# Editing a minibinder against the Shiga toxin A subunit

The target was the Shiga toxin A subunit from Enterobacteriaceae, or possibly one domain of it. Its binding site lay mostly on beta strands, where hydrophobic side chains were bordered by polar and charged ones.

Target sequence: METTLFNAISRDFKIDTSKILRNKTTIEIIDTTPISKIYAASLAKIDYDSALAQDKSTISESAYFDSYYEKSAHSLTAKYTYINKEMKKDVFIASSLINKEECSVRFNGYITLSREF

Starting binder, 69 residues: QSRRERVVDILIDVLEENPGLRAKLFKGPGQSIENIASMLRMVAASMTDEEFERFMERVREEFEEELSQ

The two are predicted to dock like this:
Amino acid sequence: METTLFNAISRDFKIDTSKILRNKTTIEIIDTTPISKIYAASLAKIDYDSALAQDKSTISESAYFDSYYEKSAHSLTAKYTYINKEMKKDVFIASSLINKEECSVRFNGYITLSREF
Amino acid sequence: QSRRERVVDILIDVLEENPGLRAKLFKGPGQSIENIASMLRMVAASMTDEEFERFMERVREEFEEELSQ
Repeated sequence: METTLFNAISRDFKIDTSKILRNKTTIEIIDTTPISKIYAASLAKIDYDSALAQDKSTISESAYFDSYYEKSAHSLTAKYTYINKEMKKDVFIASSLINKEECSVRFNGYITLSREF
Repeated sequence: QSRRERVVDILIDVLEENPGLRAKLFKGPGQSIENIASMLRMVAASMTDEEFERFMERVREEFEEELSQ
């Protein structure tokens, strides 16, 4: 999840990542919430509808649903603080789905709280 | 329901009606209104008053830009 967020903010804001002090980056987990059955079904439909034709013949929509709901998927929300060489801070909130096997299964994007660089 | 929660509920309604503003505030693949609402409620619950006011000022600026387009 952190690598996906880092790449996204670098692309979206054209941040020179060589100036970020990686040893000062902090991650604060804000919340972990089980996803609803309705949300899991909506994600399964998206995955199925976007799948290649050969995958549709082998992977059912219910299999995608089970990958989220039967594996107890949770929405993980965390606050990321990046600090540059001038001690300026960029702060983001990002959301991902994780399952009970502790695998990140989907990056859901981010909100910018503040940017000083 | 707290004052901050009411402000967030209004913002969610605005974002549902304004996909351009939604795209400016939220980056990445999880741009469903349900996903965004969940994140906003968690963000509002986790912020200090200063952080929340700063965030809402940024939201207002983005909305003004969106209306000018």

All structures and outcomes here were predicted by a model rather than measured, and real binding may differ.

At the start, the binder's third helix laid Met39 and Val43 on a patch formed by target Ile93, Ile111 and Leu113. The preceding loop ran along target residues 107 to 111, and the fourth helix reached target Lys79 and Thr112. Each trial was compared with the incumbent, the best design up to that point.

## Trial 1: Glu34Met and Arg58Tyr

Glu34Met with Arg58Tyr made the design more likely to bind, by the model, and both edits were kept. Tyr58 rested on target Thr112 as arginine had, but without the hydrogen bond to its backbone. Position 34 had no consistent target contact before or after. Elsewhere, binder Lys27 gained contact with target Asp12 and Phe13, while binder Pro29 and Met39 lost some packing. Neither edit could be credited alone.

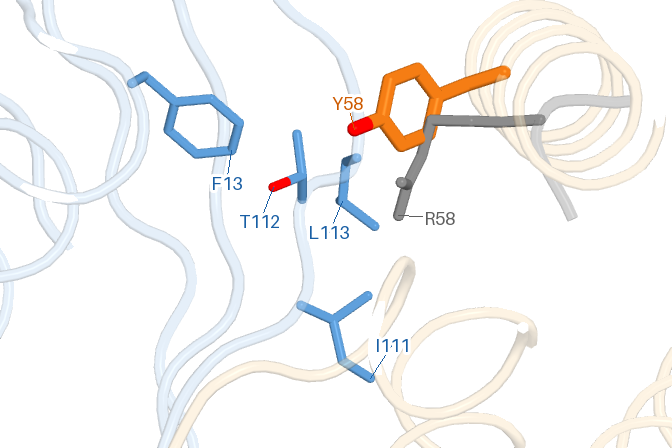
Arg58Tyr, with the old side chain gray, the new one orange, and target Phe13, Ile111, Thr112 and Leu113 blue. Throughout, dashed lines are the polar contacts of just the one model drawn; the text counts only contacts that most of the models share.

## Trial 2: Tyr58Thr

Tyr58Thr left the predicted chance of binding about the same, so tyrosine stayed. Threonine traded packing on target Thr112 for a hydrogen bond to the backbone of target Leu113, and binder Phe55 gained contact with target Ile111. An aromatic ring seemed optional at position 58.

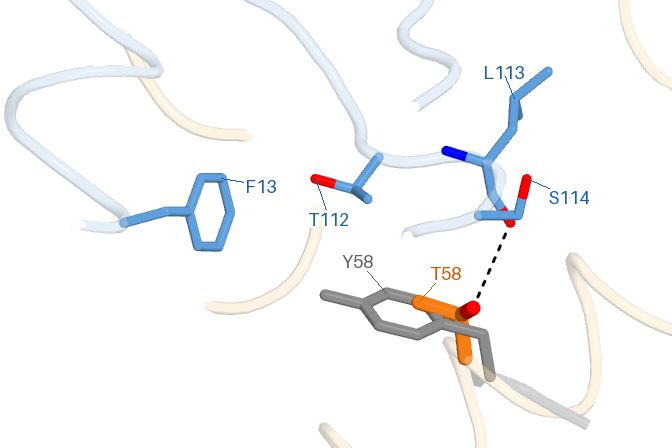
Tyr58Thr beside target Phe13, Thr112, Leu113 and Ser114.

## Trial 3: Gly28Thr and Phe55Leu

With Gly28Thr and Phe55Leu, the model found binding far less likely. Gly28 had grazed target Asn108 and Gly109, and Phe55 had leaned on target Leu113. The variant could not be placed reliably. Threonine may have strained the loop, or leucine may have filled less space than the ring.

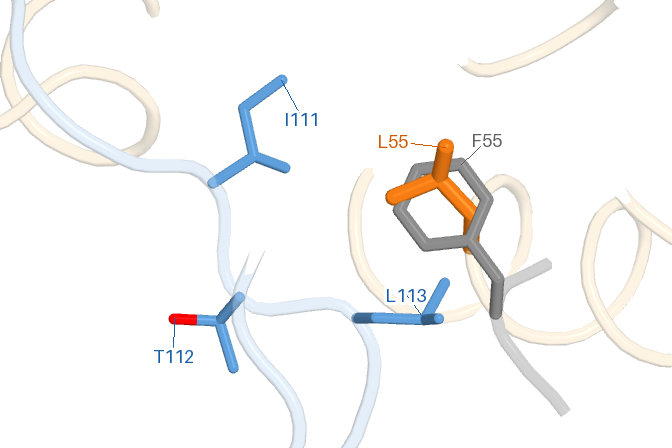
Phe55Leu near target Ile111, Thr112 and Leu113.

## Trial 4: Lys27Asp

Lys27Asp made predicted binding far less likely. Lysine had lain against target Asp12, Phe13 and Tyr110, sharing a backbone hydrogen bond with the last. No dependable pose emerged for aspartate, but a short, negative side chain plausibly lost that packing and repelled target Asp12.

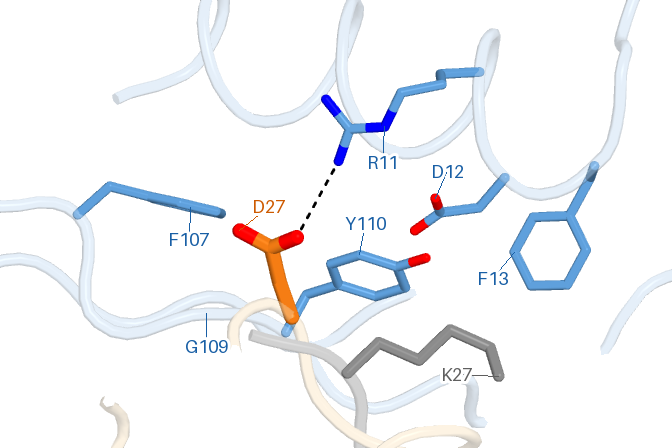
Lys27Asp among target residues including Arg11, Asp12, Phe13 and Tyr110.

## Trial 5: Lys27Glu and Val43Ile

The design carrying Lys27Glu and Val43Ile was far less likely to bind, by the model, and its placement was uncertain. Val43 had sat on target Ile93 and Leu113. A negative charge near target Asp12 was again a reasonable suspect, though the pairing hid each edit's own effect.

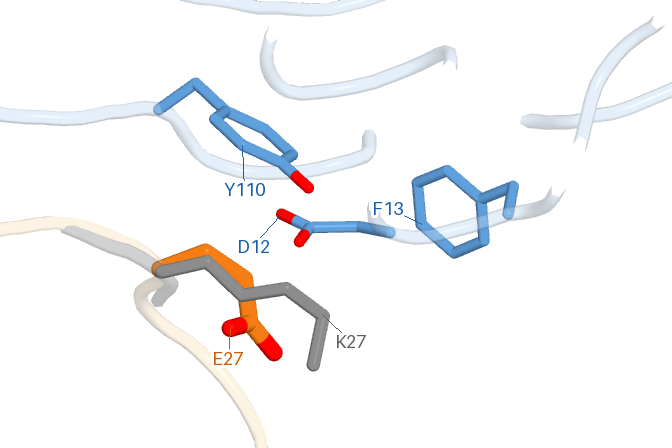
Lys27Glu beside target Asp12, Phe13 and Tyr110.

## Trial 6: Phe26Asp and Val43Ser

Phe26Asp and Val43Ser together lowered the modelled likelihood of binding. Phe26 had covered target Gly109, Tyr110 and Ile111, while Val43 had met the hydrophobic patch. The variant had no trustworthy pose, probably because small polar side chains cover such surfaces poorly and are costly to remove from water.

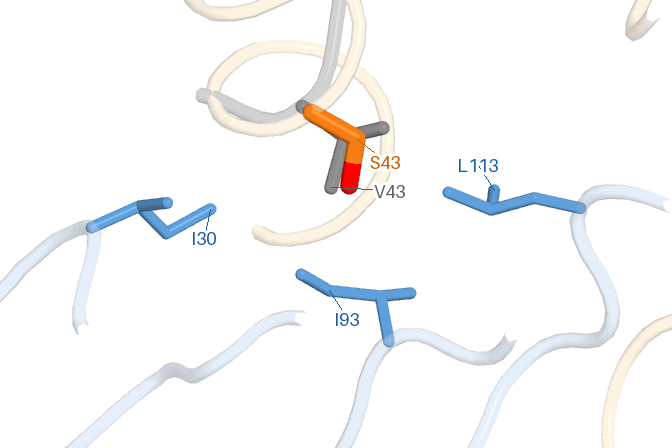
Val43Ser near target Ile30, Ile93 and Leu113.

## Trial 7: Lys27Asn

After Lys27Asn, the design was predicted to be less likely to bind. Asparagine kept the packing and backbone bond with target Tyr110, and even added a hydrogen bond to it, but no longer reached target Asp12 or Phe13. The extra bond apparently did not replace lysine's length or charge.

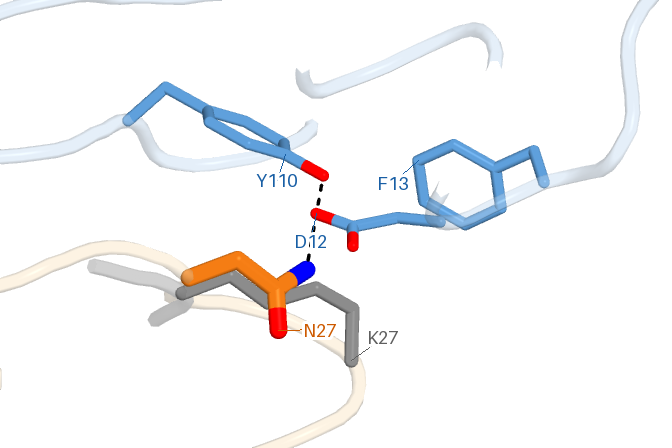
Lys27Asn with target Asp12, Phe13 and Tyr110.

## Trial 8: Lys27Ile and Gly28Glu

Combining Lys27Ile with Gly28Glu made binding far less likely in the model, which settled on no clear pose. The pair removed the positive charge near target Asp12 and put an acidic side chain where glycine had skimmed target Asn108 and Gly109. Either change could have disrupted the loop.

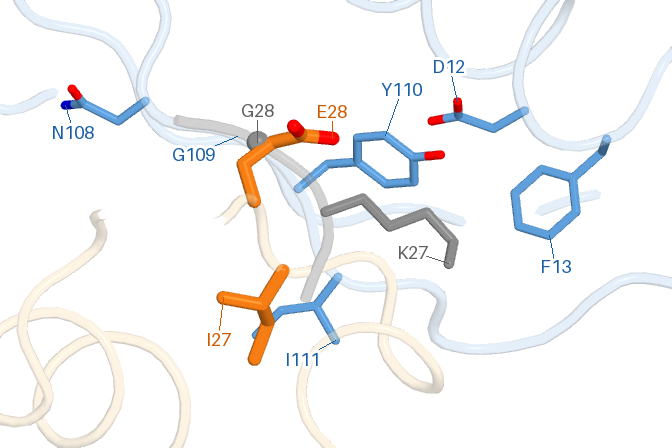
Lys27Ile and Gly28Glu, laid onto the incumbent's pose, near target Asp12, Phe13 and Asn108 through Ile111.

## Trial 9: Gly28Asp

Gly28Asp alone reduced the computed chance of binding and left the binder's position unresolved. Since glycine had only brushed target Asn108 and Gly109, its value may have lain in its small size or in the backbone angles it allows.

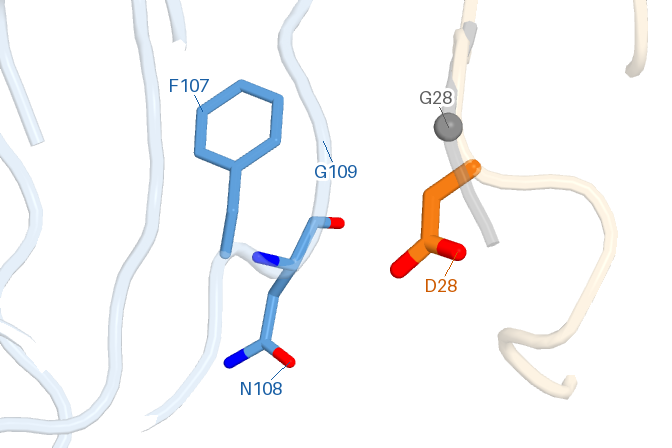
Gly28Asp beside target Phe107, Asn108 and Gly109.

## Trial 10: Arg54Tyr and Phe55Gln

Arg54Tyr with Phe55Gln left the design far less likely to bind, by the model. Arg54 had made only glancing contact with target Leu113 and Ser114, whereas Phe55 had pressed against that leucine. Losing the hydrophobic ring was a plausible cause, but the paired edits and an unreliable pose left this open.

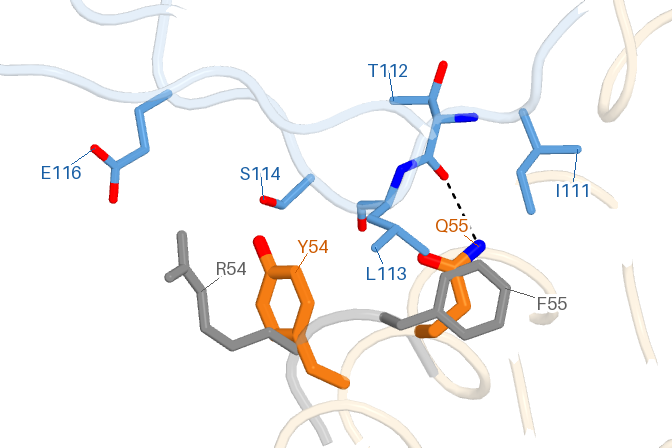
Arg54Tyr and Phe55Gln near target Ile111 through Ser114 and Glu116.

## Trial 11: Pro29Ala

With Pro29Ala, predicted binding became less likely. Proline had rested on target Asn108, which alanine scarcely reached. Binder Phe26 also lost contact with target Gly109, and binder Leu40 with target Ile111, suggesting that proline's rigid ring helped position other residues.

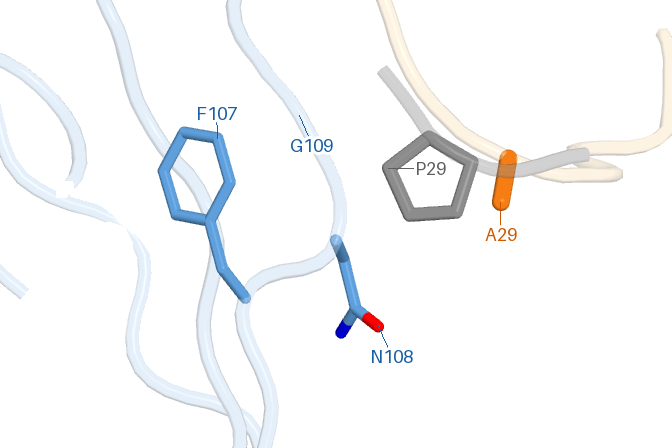
Pro29Ala beside target Phe107, Asn108 and Gly109.

## Trial 12: Met42Ile and Met47Ile

Met42Ile and Met47Ile raised the modelled likelihood of binding, and both entered the incumbent. Ile42 kept methionine's contacts with target Ile30 and Asp31 and added Thr77, while Ile47 stayed on target Leu113. Other packing shifted both ways: binder Ser46 gained target Ile30, for example, and binder Val43 lost target Leu113. Isoleucine is less flexible than methionine and may have packed at a lower cost, though the two edits were not tested separately here.

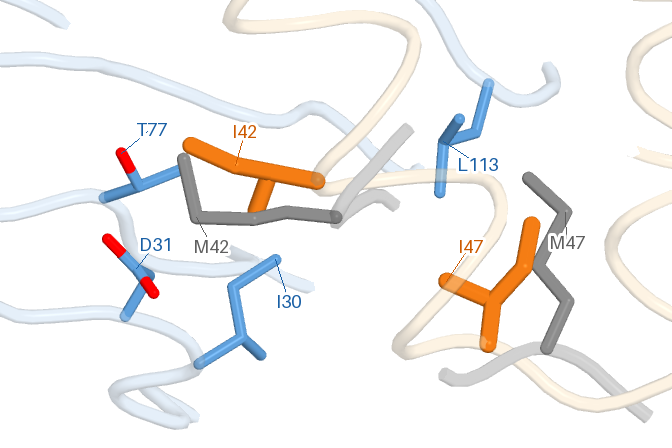
Met42Ile and Met47Ile with target Ile30, Asp31, Thr77 and Leu113.

## Trial 13: Val43Ile

Val43Ile on its own made the design more likely to bind, by the model, and was carried forward. Valine had touched only target Ile93, but one more carbon let isoleucine span Ile93, Ile111 and Leu113. Binder Leu25 and Leu40 also met target Ile111, although binder Lys27 lost target Asp12. This pointed to Lys27Glu as the trouble in trial 5, with the caveat that neighbouring residues had since changed.

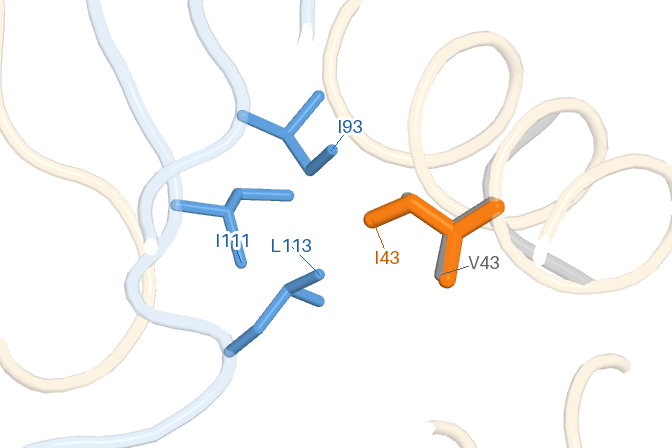
Val43Ile with target Ile93, Ile111 and Leu113.

## Trial 14: Pro29Val and Ile42Met

Pro29Val with the reversion Ile42Met sharply cut the predicted chance of binding. Methionine touched the same target residues as isoleucine. Valine, however, lost proline's contact with target Phe107 and only grazed Asn108, whose backbone hydrogen bond with binder Gly30 disappeared. These changes implicated the loop, as with Pro29Ala, without clearing Ile42Met.

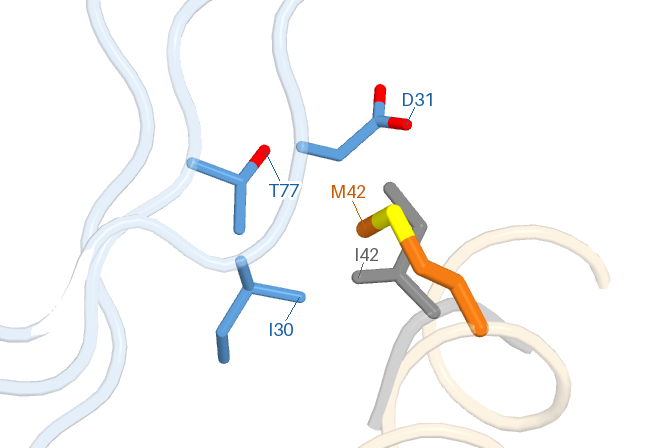
Ile42Met beside target Ile30, Asp31 and Thr77.

## Trial 15: Tyr58Arg

The reversion Tyr58Arg was about as likely to bind as the incumbent, by the model, and was not adopted. Arginine kept the packing on target Thr112 and regained the hydrogen bond to its backbone, while binder Leu25 and Phe55 lost some packing. Position 58 again looked tolerant.

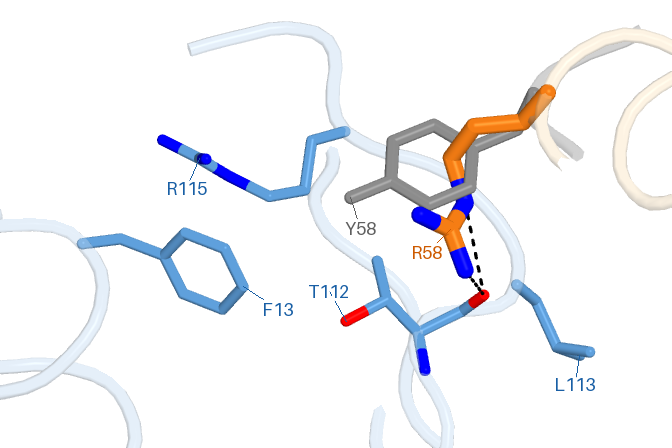
Tyr58Arg near target Phe13, Thr112, Leu113 and Arg115.

## Trial 16: Asn35Phe

Asn35Phe made binding more likely in the prediction and joined the incumbent. Asn35, initially bonded to target Tyr39, by now had no steady partner on the target. Phenylalanine lay against target Asn108, whose backbone bonded to binder Gln31 in place of Gly30, while binder Pro29 lost target Phe107. The larger side chain probably helped by covering unused surface.

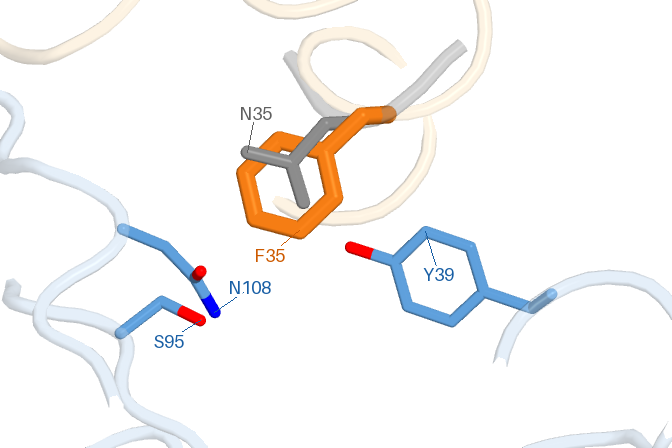
Asn35Phe with target Tyr39, Ser95 and Asn108.

## Trial 17: Lys27Ser

Lys27Ser left the design far less likely to bind, according to the model. Serine kept the contacts with target Tyr110 and added a hydrogen bond to target Asp12. Binder Phe35 gained target Ser95, but binder Gln31 lost its bond to target Asn108. These contacts did not explain so large a drop; lysine's charge or length may have mattered.

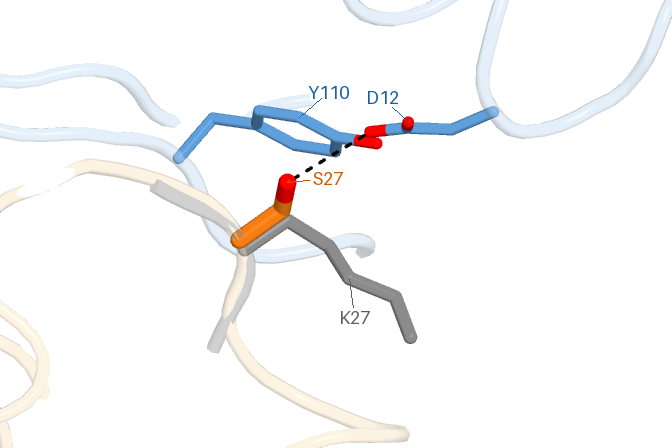
Lys27Ser beside target Asp12 and Tyr110.

## The final design

The best design came from trial 16 and was far more likely to bind than the starting one, by the model, with a confidently predicted interface. It carried Glu34Met, Asn35Phe, Met42Ile, Val43Ile, Met47Ile and Arg58Tyr.

Final sequence: QSRRERVVDILIDVLEENPGLRAKLFKGPGQSIMFIASMLRIIAASITDEEFERFMEYVREEFEEELSQ

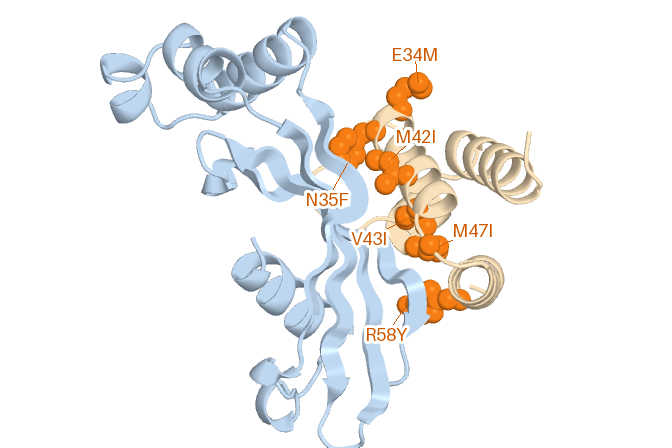
The final complex, with the target pale blue, the binder pale orange, and side chains that differ from the start as orange spheres.

## What this target wants from a binder

The predictions favored hydrophobic cover over target Ile93, Ile111 and Leu113, supplied by binder Phe26, Met39, Leu40, Ile43, Ile47 and Phe55. Binder Ile42 extended it to target Ile30 and Thr77, and binder Phe35 to target Asn108. Single edits supported Ile43 and Phe35 most directly.

In the binder's loop, the model preferred lysine at 27, with its backbone bonded to target Tyr110, followed by glycine and proline. Binder position 58 accepted tyrosine, threonine or arginine. Final salt bridges joined binder Glu51 to target Lys79 and binder Arg54 to target Glu116, though neither was tested alone.

The predictions argued against replacing binder Lys27, Gly28 or Pro29, even for an extra hydrogen bond. On the weaker evidence of paired edits, they also disfavored polar side chains at binder positions 26, 43 and 55.